Interviewer: The target is profilin from Coemansia. The site mixes greasy side chains and tyrosine rings with asparagines, serines and charged groups, so a binder has to cover the nonpolar parts without stranding polar groups away from water. We start from a 90-residue minibinder.

Target sequence: MSEDKSWQTYVDNNLVGSTYISEAAIYGIKGGLWAKSEHYDHEDDLFEAIKKGFSDSEFILATGLRVRGEKYMTLNADDQEMKFKCGGKGIICAKTVQAIIITFHTDEVQPGNANNALGVIADYLRSVGF

Starting binder: SRARRRRILEDAARRLLRRAEENPDEFIAALRRAGVDERALEFIARKLREGKLKYQQLYPLIMLAAPEEEKSDEGFLRFVEEFERRMRAQ

The predicted pose of the binder on its target:
């Protein structure tokens, strides 16, 4: 049952469904959208900036992100996780063996709750080779 | 509301984690009965044994391997209620 879980189910049930994440998308690590939440409509340049950030932390720490006309500052970045903030809302990204997961959270949640929800899914995927 | 939904699910998750920490073997058995596969069970069991599960992680983890018909708030809440009932009967 669980081994045949679709990437859309991961987005809808495990990420957005957790209540801490407002938008999410899963991309193949080399590019290509596997699934996204209903209102996730960001351009490919968001994915490309995040992908570059995972391989060049100095770049993303210095640059941050611009999303929907708003500047997000990088809070931290390494080769597996990155966190960004714009006031009380934010973006948390995880890289696994085969995927990059991008999540947004609103100011209605504590960022640590969104981080815990994404983190456990990313850890599971790493543990099974994805 | 989304905030009300969050509070309901958080309360259930906190109760579930407490019971799971008190009864780890029964929690794993309940997940197995609910259809969670062995790889996910091993992952969850390790996190539980190491004290690394947080209440915010239970909903996403249980939705990870639940049967499709149980992938809902109602399915999660039914699982919590049934587990609590079983633990009270012991």
């Amino acid at each position: 049952m669980s081994e045949d879980k679709s990437w859309q189910t991961y987005v809808d049930n495990n990420l957005v469904g957790s209540t801490y994440i407002s938008e999410a998308a899963i991309y193949g690590i080399k590019g290509g959208l596997w699934a996204k939440s209903e209102h996730y409509d960001h351009e490919d340049d968001l994915f490309e900036a995040i992908k570059k950030g995972f391989s060049d932390s100095e770049f993303i720490l210095a640059t941050g992100l611009r999303v929907r006309g708003e500047k997000y500052m990088t809070l931290n970045a390494d080769d597996q996780e990155m966190k960004f903030k714009c006031g009380g809302k934010g973006i948390i990204c995880a890289k696994t063996v085969q995927a990059i997961i991008i999540t947004f959270h609103t100011d209605e949640v504590q960022p640590g709750n969104a981080n815990n929800a994404l983190g456990v899914i990313a850890d599971y995927l790493r543990s099974v080779g994805f | 509301s989304r905030a009300r939904r969050r509070r309901i699910l958080e309360d259930a998750a906190r109760r579930l984690l407490r019971r799971a920490e008190e009864n780890p073997d029964e929690f794993i058995a309940a997940l197995r009965r609910a259809g969670v596969d062995e790889r996910a069970l091993e992952f969850i069991a390790r996190k539980l044994r190491e004290g690394k599960l947080k209440y915010q992680q239970l909903y996403p983890l249980i939705m990870l391997a639940a049967p499709e018909e149980e992938k809902s708030d109602e399915g999660f809440l039914r699982f919590v209620e049934e587990f609590e009932r079983r633990m009270r009967a012991q």

Designer: All the structures and outcomes we discuss are computed predictions, with no experimental test behind them. Each mutant is compared with the baseline, the best design so far. Substituted residues always belong to the binder, and the partners they touch belong to profilin.

Interviewer: Take Gln57Trp. In helix 4, Gln57 hydrogen-bonds to the backbone of profilin's Asn116 and rests against Asn116 and Val120.

Designer: That is a large predicted loss, with no reliable placement of the binder. The bulky indole probably lacks room against this target helix.

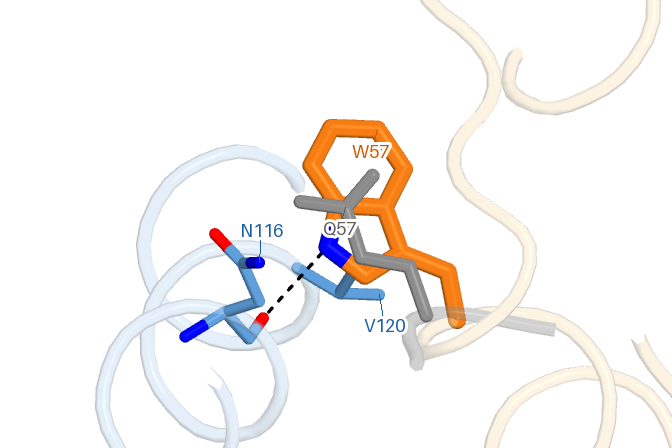
Gln57Trp beside Asn116 and Val120, with the old side chain gray, the new one orange and target residues blue. Dashes in these pictures mark polar contacts in a single prediction; the description keeps to bonds found in a majority of the models.

Interviewer: What about Glu10Arg with Arg39Glu? Glu10 hydrogen-bonds to Tyr20, and Arg39 leans on Val128.

Designer: The mutant scores below the baseline. Glu39 still meets Val128, but Arg10 only grazes Tyr20, and the binder's Arg5 leaves Thr19. The lost hydrogen bond may matter, though either charge reversal could be responsible.

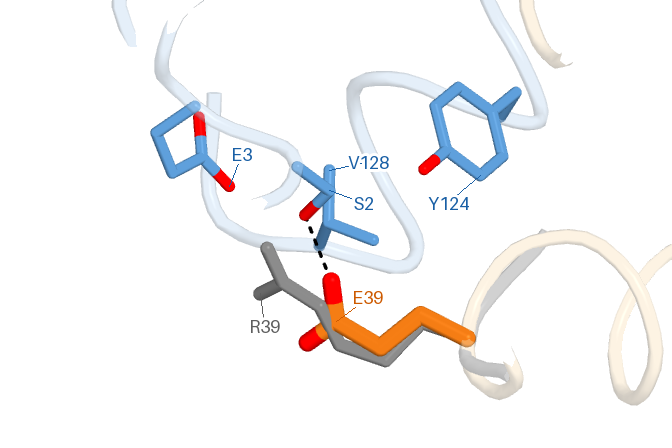
Arg39Glu with target Glu3, Tyr124 and Val128.

Interviewer: And Phe43Tyr with Pro60Leu? Phe43, in helix 3, lies across Val120, Asp123, Tyr124 and Ser127. Pro60 sits against Asn14, Ser18, Ala117 and Ile121, its backbone hydrogen-bonded to Asn14.

Designer: The pair is predicted to impair binding severely, and the pose becomes uncertain. Both sites are closely surrounded, so an added hydroxyl or a longer side chain may not fit.

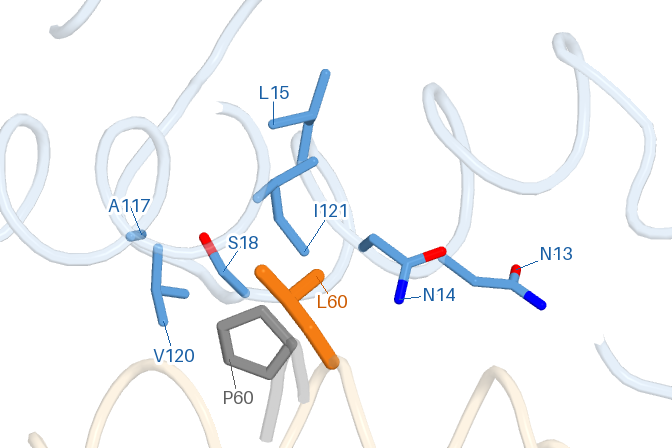
Pro60Leu, laid onto the baseline pose, near target Asn14, Ser18, Ala117 and Ile121.

Interviewer: Consider Arg6His with Leu64Trp. Arg6, in helix 1, hydrogen-bonds to Thr19's backbone and lies along Thr19, Tyr20 and Val109. Leu64 contacts profilin's Tyr10 and Tyr124, and its backbone bonds to Lys5.

Designer: They are predicted to be highly deleterious, and no trustworthy complex emerges. Histidine lacks arginine's reach, and tryptophan may crowd the tyrosines.

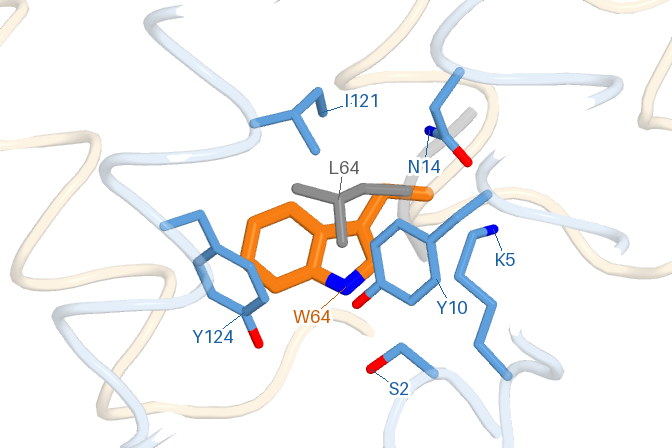
Leu64Trp, overlaid on the baseline pose, with target Lys5, Tyr10 and Tyr124.

Interviewer: Arg6Leu with Gln57Asn changes the residues that bond to the backbones of Thr19 and Asn116. What happens?

Designer: This scores far below the baseline, without a dependable pose. Leucine's side chain cannot hydrogen-bond and asparagine is shorter than glutamine, but their effects can't be separated.

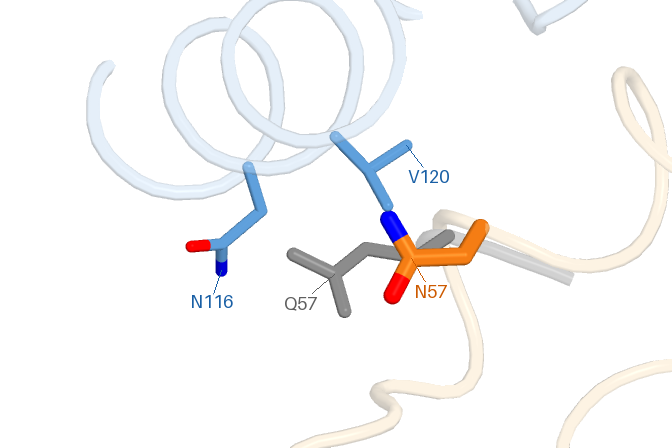
Gln57Asn, superposed on the baseline pose, beside target Asn116 and Val120.

Interviewer: Now Glu10Tyr, Lys47Ala, Leu61Pro and Met63Ile. Glu10 bonds to Tyr20, Lys47 forms a salt bridge with Asp123, Leu61 touches Val120, and Met63 touches profilin's Asn13.

Designer: Together they bring a large predicted loss, and the binder finds no settled position. Removing the salt bridge and putting proline inside helix 4 are both plausible causes.

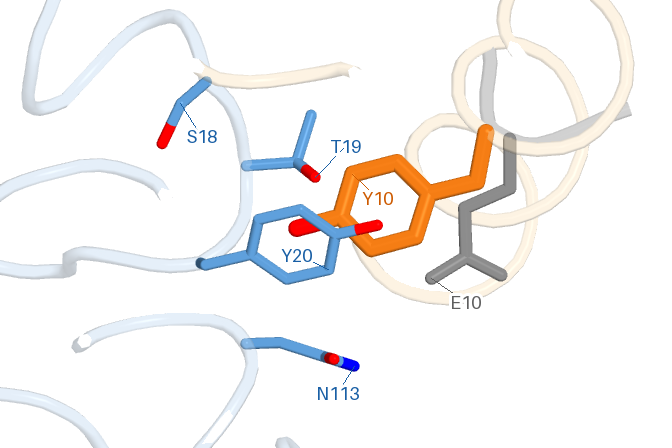
Glu10Tyr, laid onto the baseline pose, near target Thr19, Tyr20 and Asn113.

Interviewer: What does Arg6Asn do alone, where arginine spans Thr19, Tyr20 and Val109?

Designer: It is predicted to be very harmful, leaving the docking unresolved. This one isolates the position. Arginine's length and hydrogen-bonding tip seem important along this target loop, which fits the histidine and leucine mutants too.

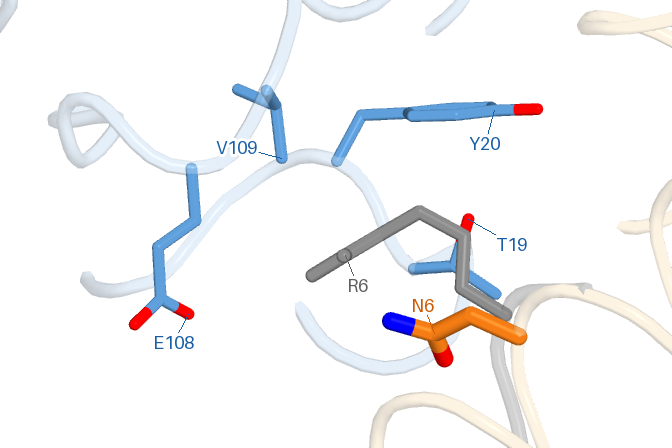
Arg6Asn with target Thr19, Tyr20, Glu108 and Val109.

Interviewer: And Leu64His alone, next to profilin's Tyr10 and Tyr124?

Designer: The predicted loss is large, with no credible pose. A flat, polar imidazole is probably a poor match for a spot that leucine's branched hydrocarbon fills.

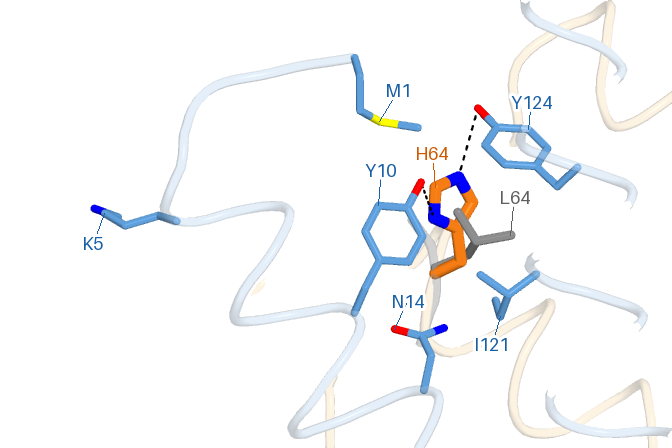
Leu64His among target Tyr10, Asn14, Ile121 and Tyr124.

Interviewer: Take Arg2Met, Gln57Ala, Pro60Glu and Leu61Ala. Arg2 just brushes Ser22, while the others cover the target helix around Asn116, Val120 and Ile121.

Designer: The set is predicted to impair binding greatly, and the arrangement is left in doubt. Glutamate may bury a charge near Ile121 while the alanines give up packing.

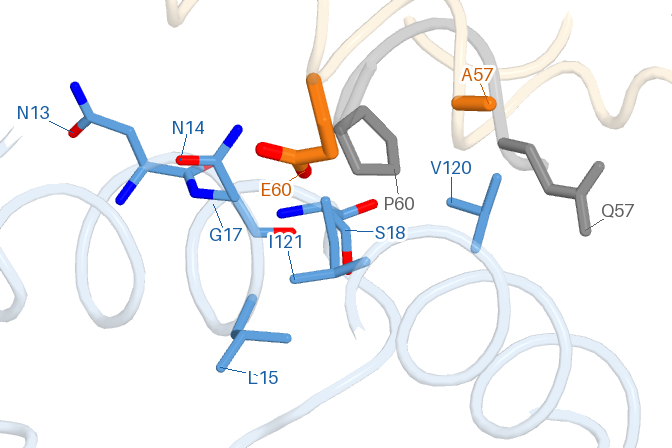
Pro60Glu and Gln57Ala, overlaid on the baseline pose, near target Asn14, Ser18, Val120 and Ile121.

Interviewer: How about Tyr55Phe, Leu64Asn, Pro67Leu and Glu68Pro? Tyr55 skims Tyr20 and Asn113, Leu64 meets the target's Tyr10 and Tyr124, and loop residues 67 and 68 have no lasting partner.

Designer: They score far below the baseline and yield no convincing complex. Another polar residue at 64 is a suspect, but shifting a proline could also reshape the loop.

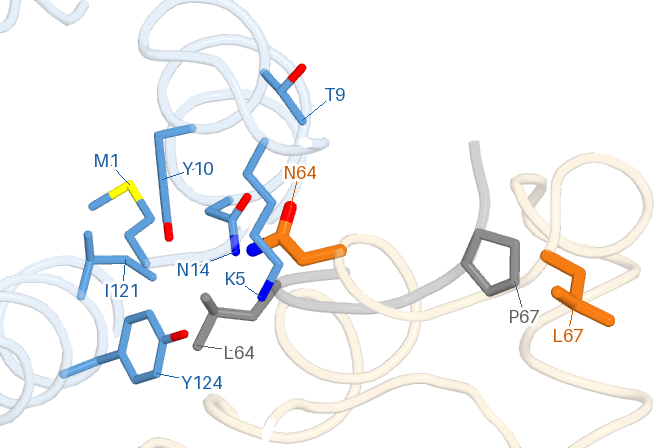
Leu64Asn and Pro67Leu with target Lys5, Tyr10 and Tyr124.

Interviewer: Next is Ala13Ser with Gln57Gly. Ala13, in helix 1, has no steady partner, and Gln57 lies on Asn116 and Val120.

Designer: This is a predicted gain, and it becomes the baseline. Ser13 stays out of contact, and Gly57 only grazes Ala117 and Val120. The binder's Leu61 now reaches Tyr124 and Leu64 reaches Asn14, while Phe43 leaves Val120 and Tyr59 leaves Gly17 and Ser18. Having no side chain at 57 may let helix 4 settle differently, though the serine could contribute.

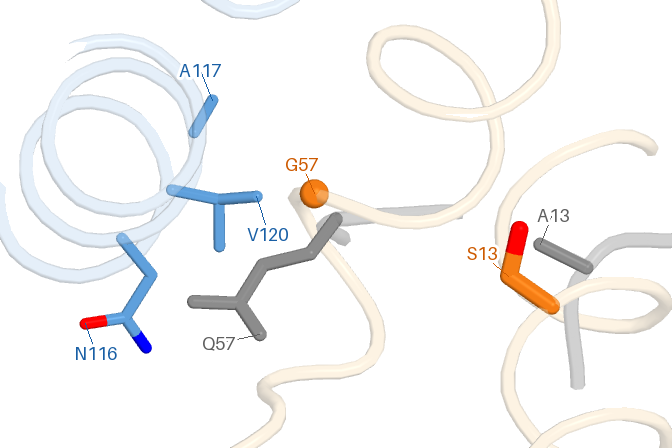
Gln57Gly and Ala13Ser, with target Asn116, Ala117 and Val120.

Interviewer: On that baseline, consider Arg2His, Asp37Glu, Lys54Arg and Lys71Glu. Arg2 has no regular contact and Lys54 rests on Asn116. Asp37 and Lys71 lightly touch Tyr124 and Lys5, respectively.

Designer: The combination is predicted to be strongly deleterious. Glu71 makes a salt bridge with profilin's Lys5 and a hydrogen bond to Asn13. Glu37 bonds to Ser2's backbone but sits near the like-charged Asp4, and Arg54 hardly reaches Asn116. Leu61 and Leu64 lose their recently gained contacts. New polar links at the rim apparently don't make up for these changes.

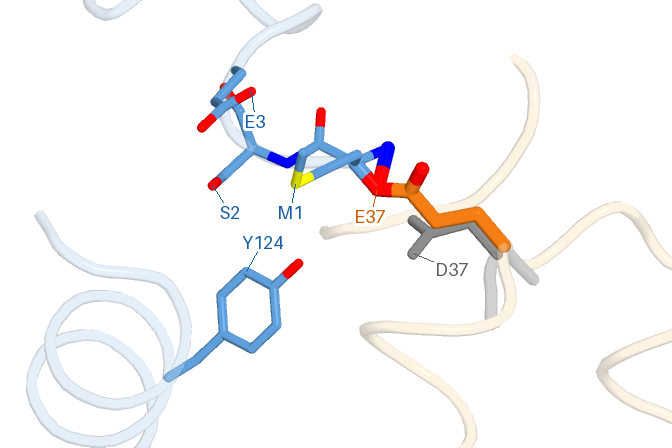
Asp37Glu near target Ser2, Glu3 and Tyr124.

Interviewer: What of Leu61Asn, where leucine covers Val120 and Tyr124?

Designer: It is predicted to be very harmful, and the binder no longer docks reliably. An amide of similar size likely fails here because this patch needs a nonpolar cover.

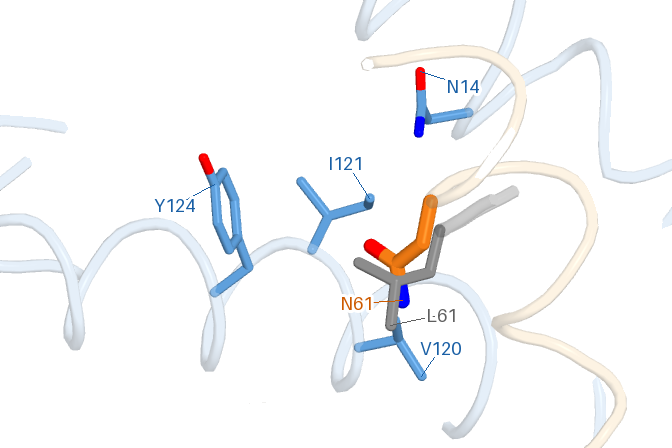
Leu61Asn facing target Val120, Ile121 and Tyr124.

Interviewer: And Arg2Tyr, at a position with no stable contact in this baseline?

Designer: It scores below the baseline. Tyr2 rests on Thr19 and hydrogen-bonds to its backbone, so the added contacts don't explain the result.

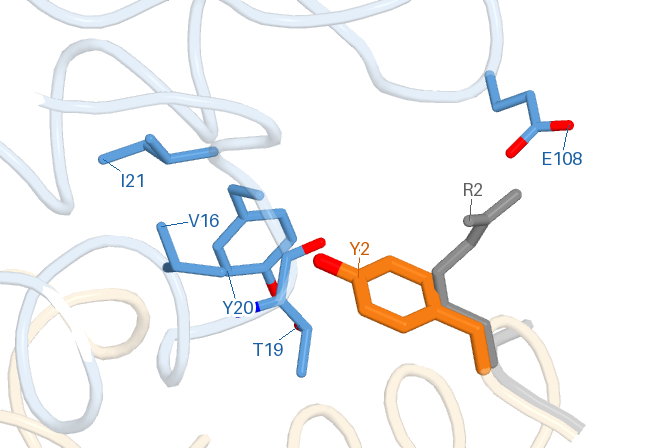
Arg2Tyr beside target Val16, Thr19 and Ile21.

Interviewer: Take Phe43Arg with Lys54Arg. Phe43 now lies on Asp123, Tyr124 and Ser127, and Lys54 on Asn116.

Designer: That gives a large predicted loss and no well-defined pose. Arginine at 43 could in principle pair with Asp123, but it surrenders the ring against Tyr124. Lys54Arg also appeared in an earlier losing mutant, so the blame is unclear.

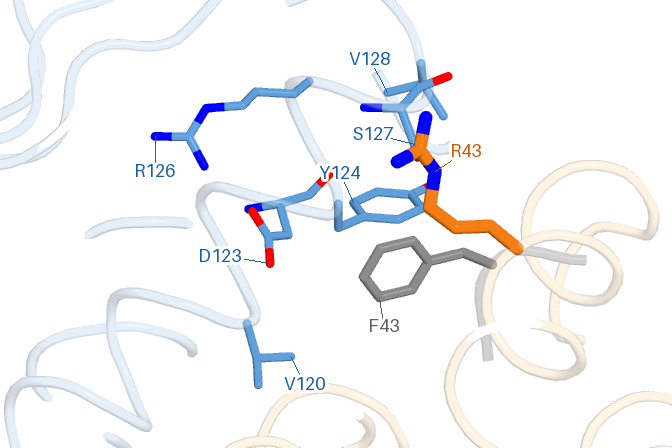
Phe43Arg, laid onto the baseline pose, with target Asp123, Tyr124, Arg126 and Ser127.

Interviewer: Now Arg46Asn, Lys54Tyr, Leu64Met and Ala65Arg. Arg46 brushes Ser127 and Ala65 brushes Lys5. Lys54 meets Asn116, and Leu64 meets the target's Tyr10, Asn14 and Tyr124.

Designer: These are predicted to impair binding badly, with the placement again uncertain. Arg65 may repel profilin's Lys5, and methionine may not reproduce leucine's shape.

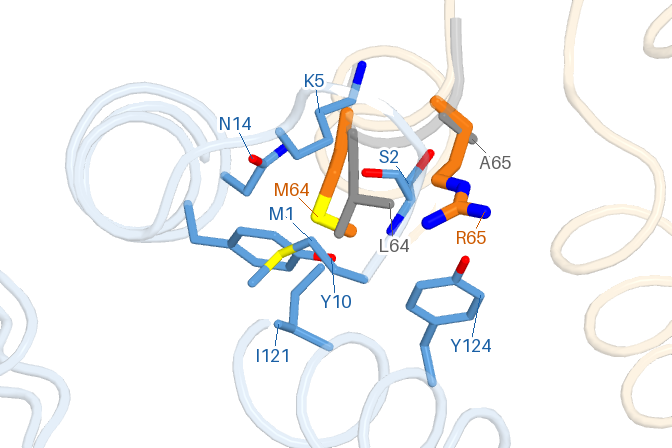
Leu64Met and Ala65Arg, overlaid on the baseline pose, near target Lys5, Tyr10 and Tyr124.

Interviewer: What about Leu41Ala, in helix 3, with no consistent target contact?

Designer: It is predicted to be beneficial and is carried forward. Ala41 has no steady partner either, so the contacts offer no explanation.

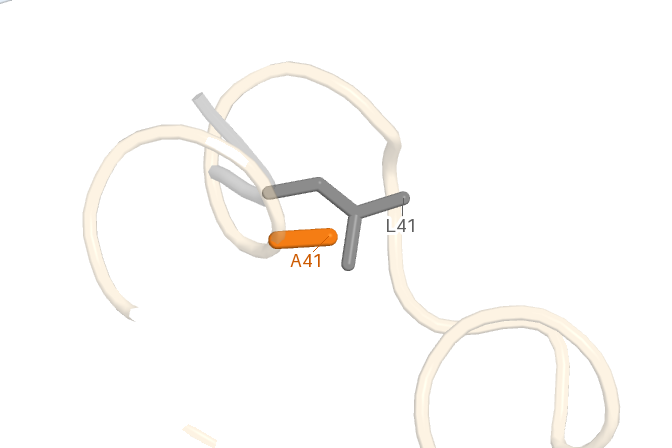
Leu41Ala, with no target residue close enough to draw.

Interviewer: Then Val36Ile, Ala41Ile, Asp73Pro and Gly75Asn? Position 36 is in a loop, 73 and 75 are in helix 5, and none of the four keeps contact with profilin.

Designer: The mutant scores above the baseline and replaces it. The new residues also stay off the target, yet the binder's Lys54 gains Val120, Gln56 gains Ala117, and Tyr59 regains Ser18. A subtle change in the fold may be responsible. No single substitution earns the credit, and isoleucine here cautions against assuming that 41 must be small.

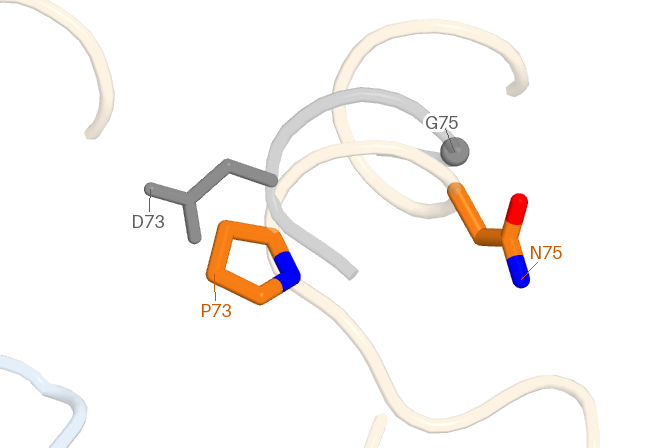
Asp73Pro and Gly75Asn, with no target residue near enough to show.

Interviewer: Consider Pro60Tyr, Leu61Trp, Met63Thr and Leu64Tyr. Pro60 touches Ile121, and Leu61 covers Val120, Ile121 and Tyr124. Met63 meets Asn14, and Leu64 the target's Tyr10 and Tyr124.

Designer: They are predicted to be severely deleterious, and no plausible pose holds. So many large rings probably overfill this face of helix 4.

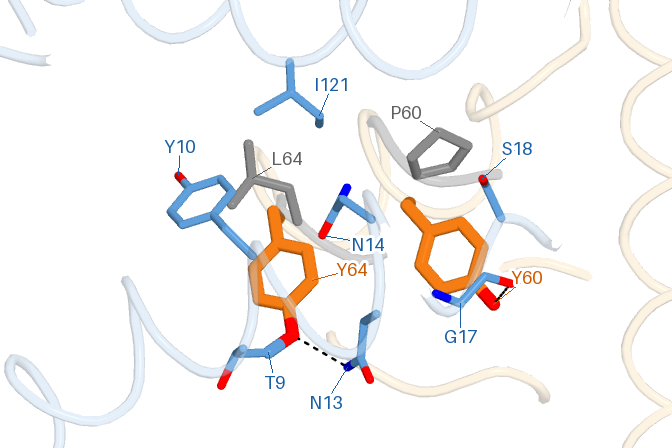
Pro60Tyr and Leu64Tyr with target Tyr10, Asn14, Ser18 and Ile121.

Interviewer: Which design comes out best overall?

Designer: The one carrying Ala13Ser, Val36Ile, Leu41Ile, Gln57Gly, Asp73Pro and Gly75Asn relative to the start. It scores far above the starting binder, and its interface is predicted with confidence.

Final binder: SRARRRRILEDASRRLLRRAEENPDEFIAALRRAGIDERAIEFIARKLREGKLKYQGLYPLIMLAAPEEEKSPENFLRFVEEFERRMRAQ

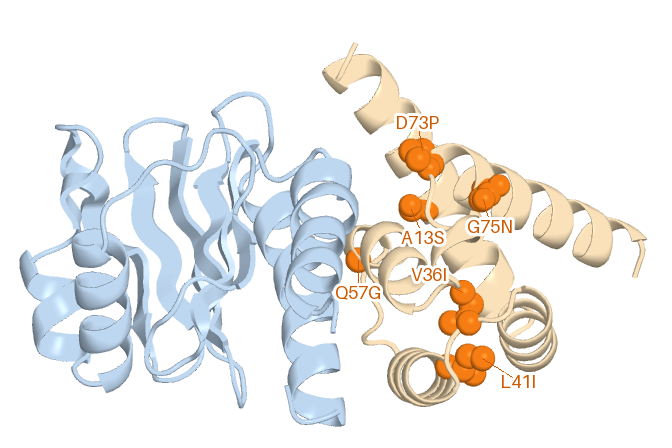
The whole final complex, target pale blue and binder pale orange, with side chains that differ from the start as orange spheres.

Interviewer: So what does this target want from a binder?

Designer: The predictions favor compact nonpolar residues on helix 4: Pro60 against profilin's Ile121, Leu61 over Val120, Ile121 and Tyr124, and Leu64 against Tyr10 and Tyr124. They favor the long Arg6, which in the final design bonds to Thr19's backbone and forms a salt bridge with Glu108. Single substitutions support positions 6, 61 and 64 most directly.

Around these, the model keeps Phe43's ring on Tyr124, Lys47's positive charge at Asp123, and Gln56's amide bonded to Asn113 and Asn116, although none was changed alone. Glycine at 57 is favored, at least alongside Ser13.

The predictions argue against polar residues at 61 and 64, large rings on that face of helix 4, and shortening Arg6. An extra contact at the rim doesn't guarantee a predicted gain, while positions away from the target deserve attention.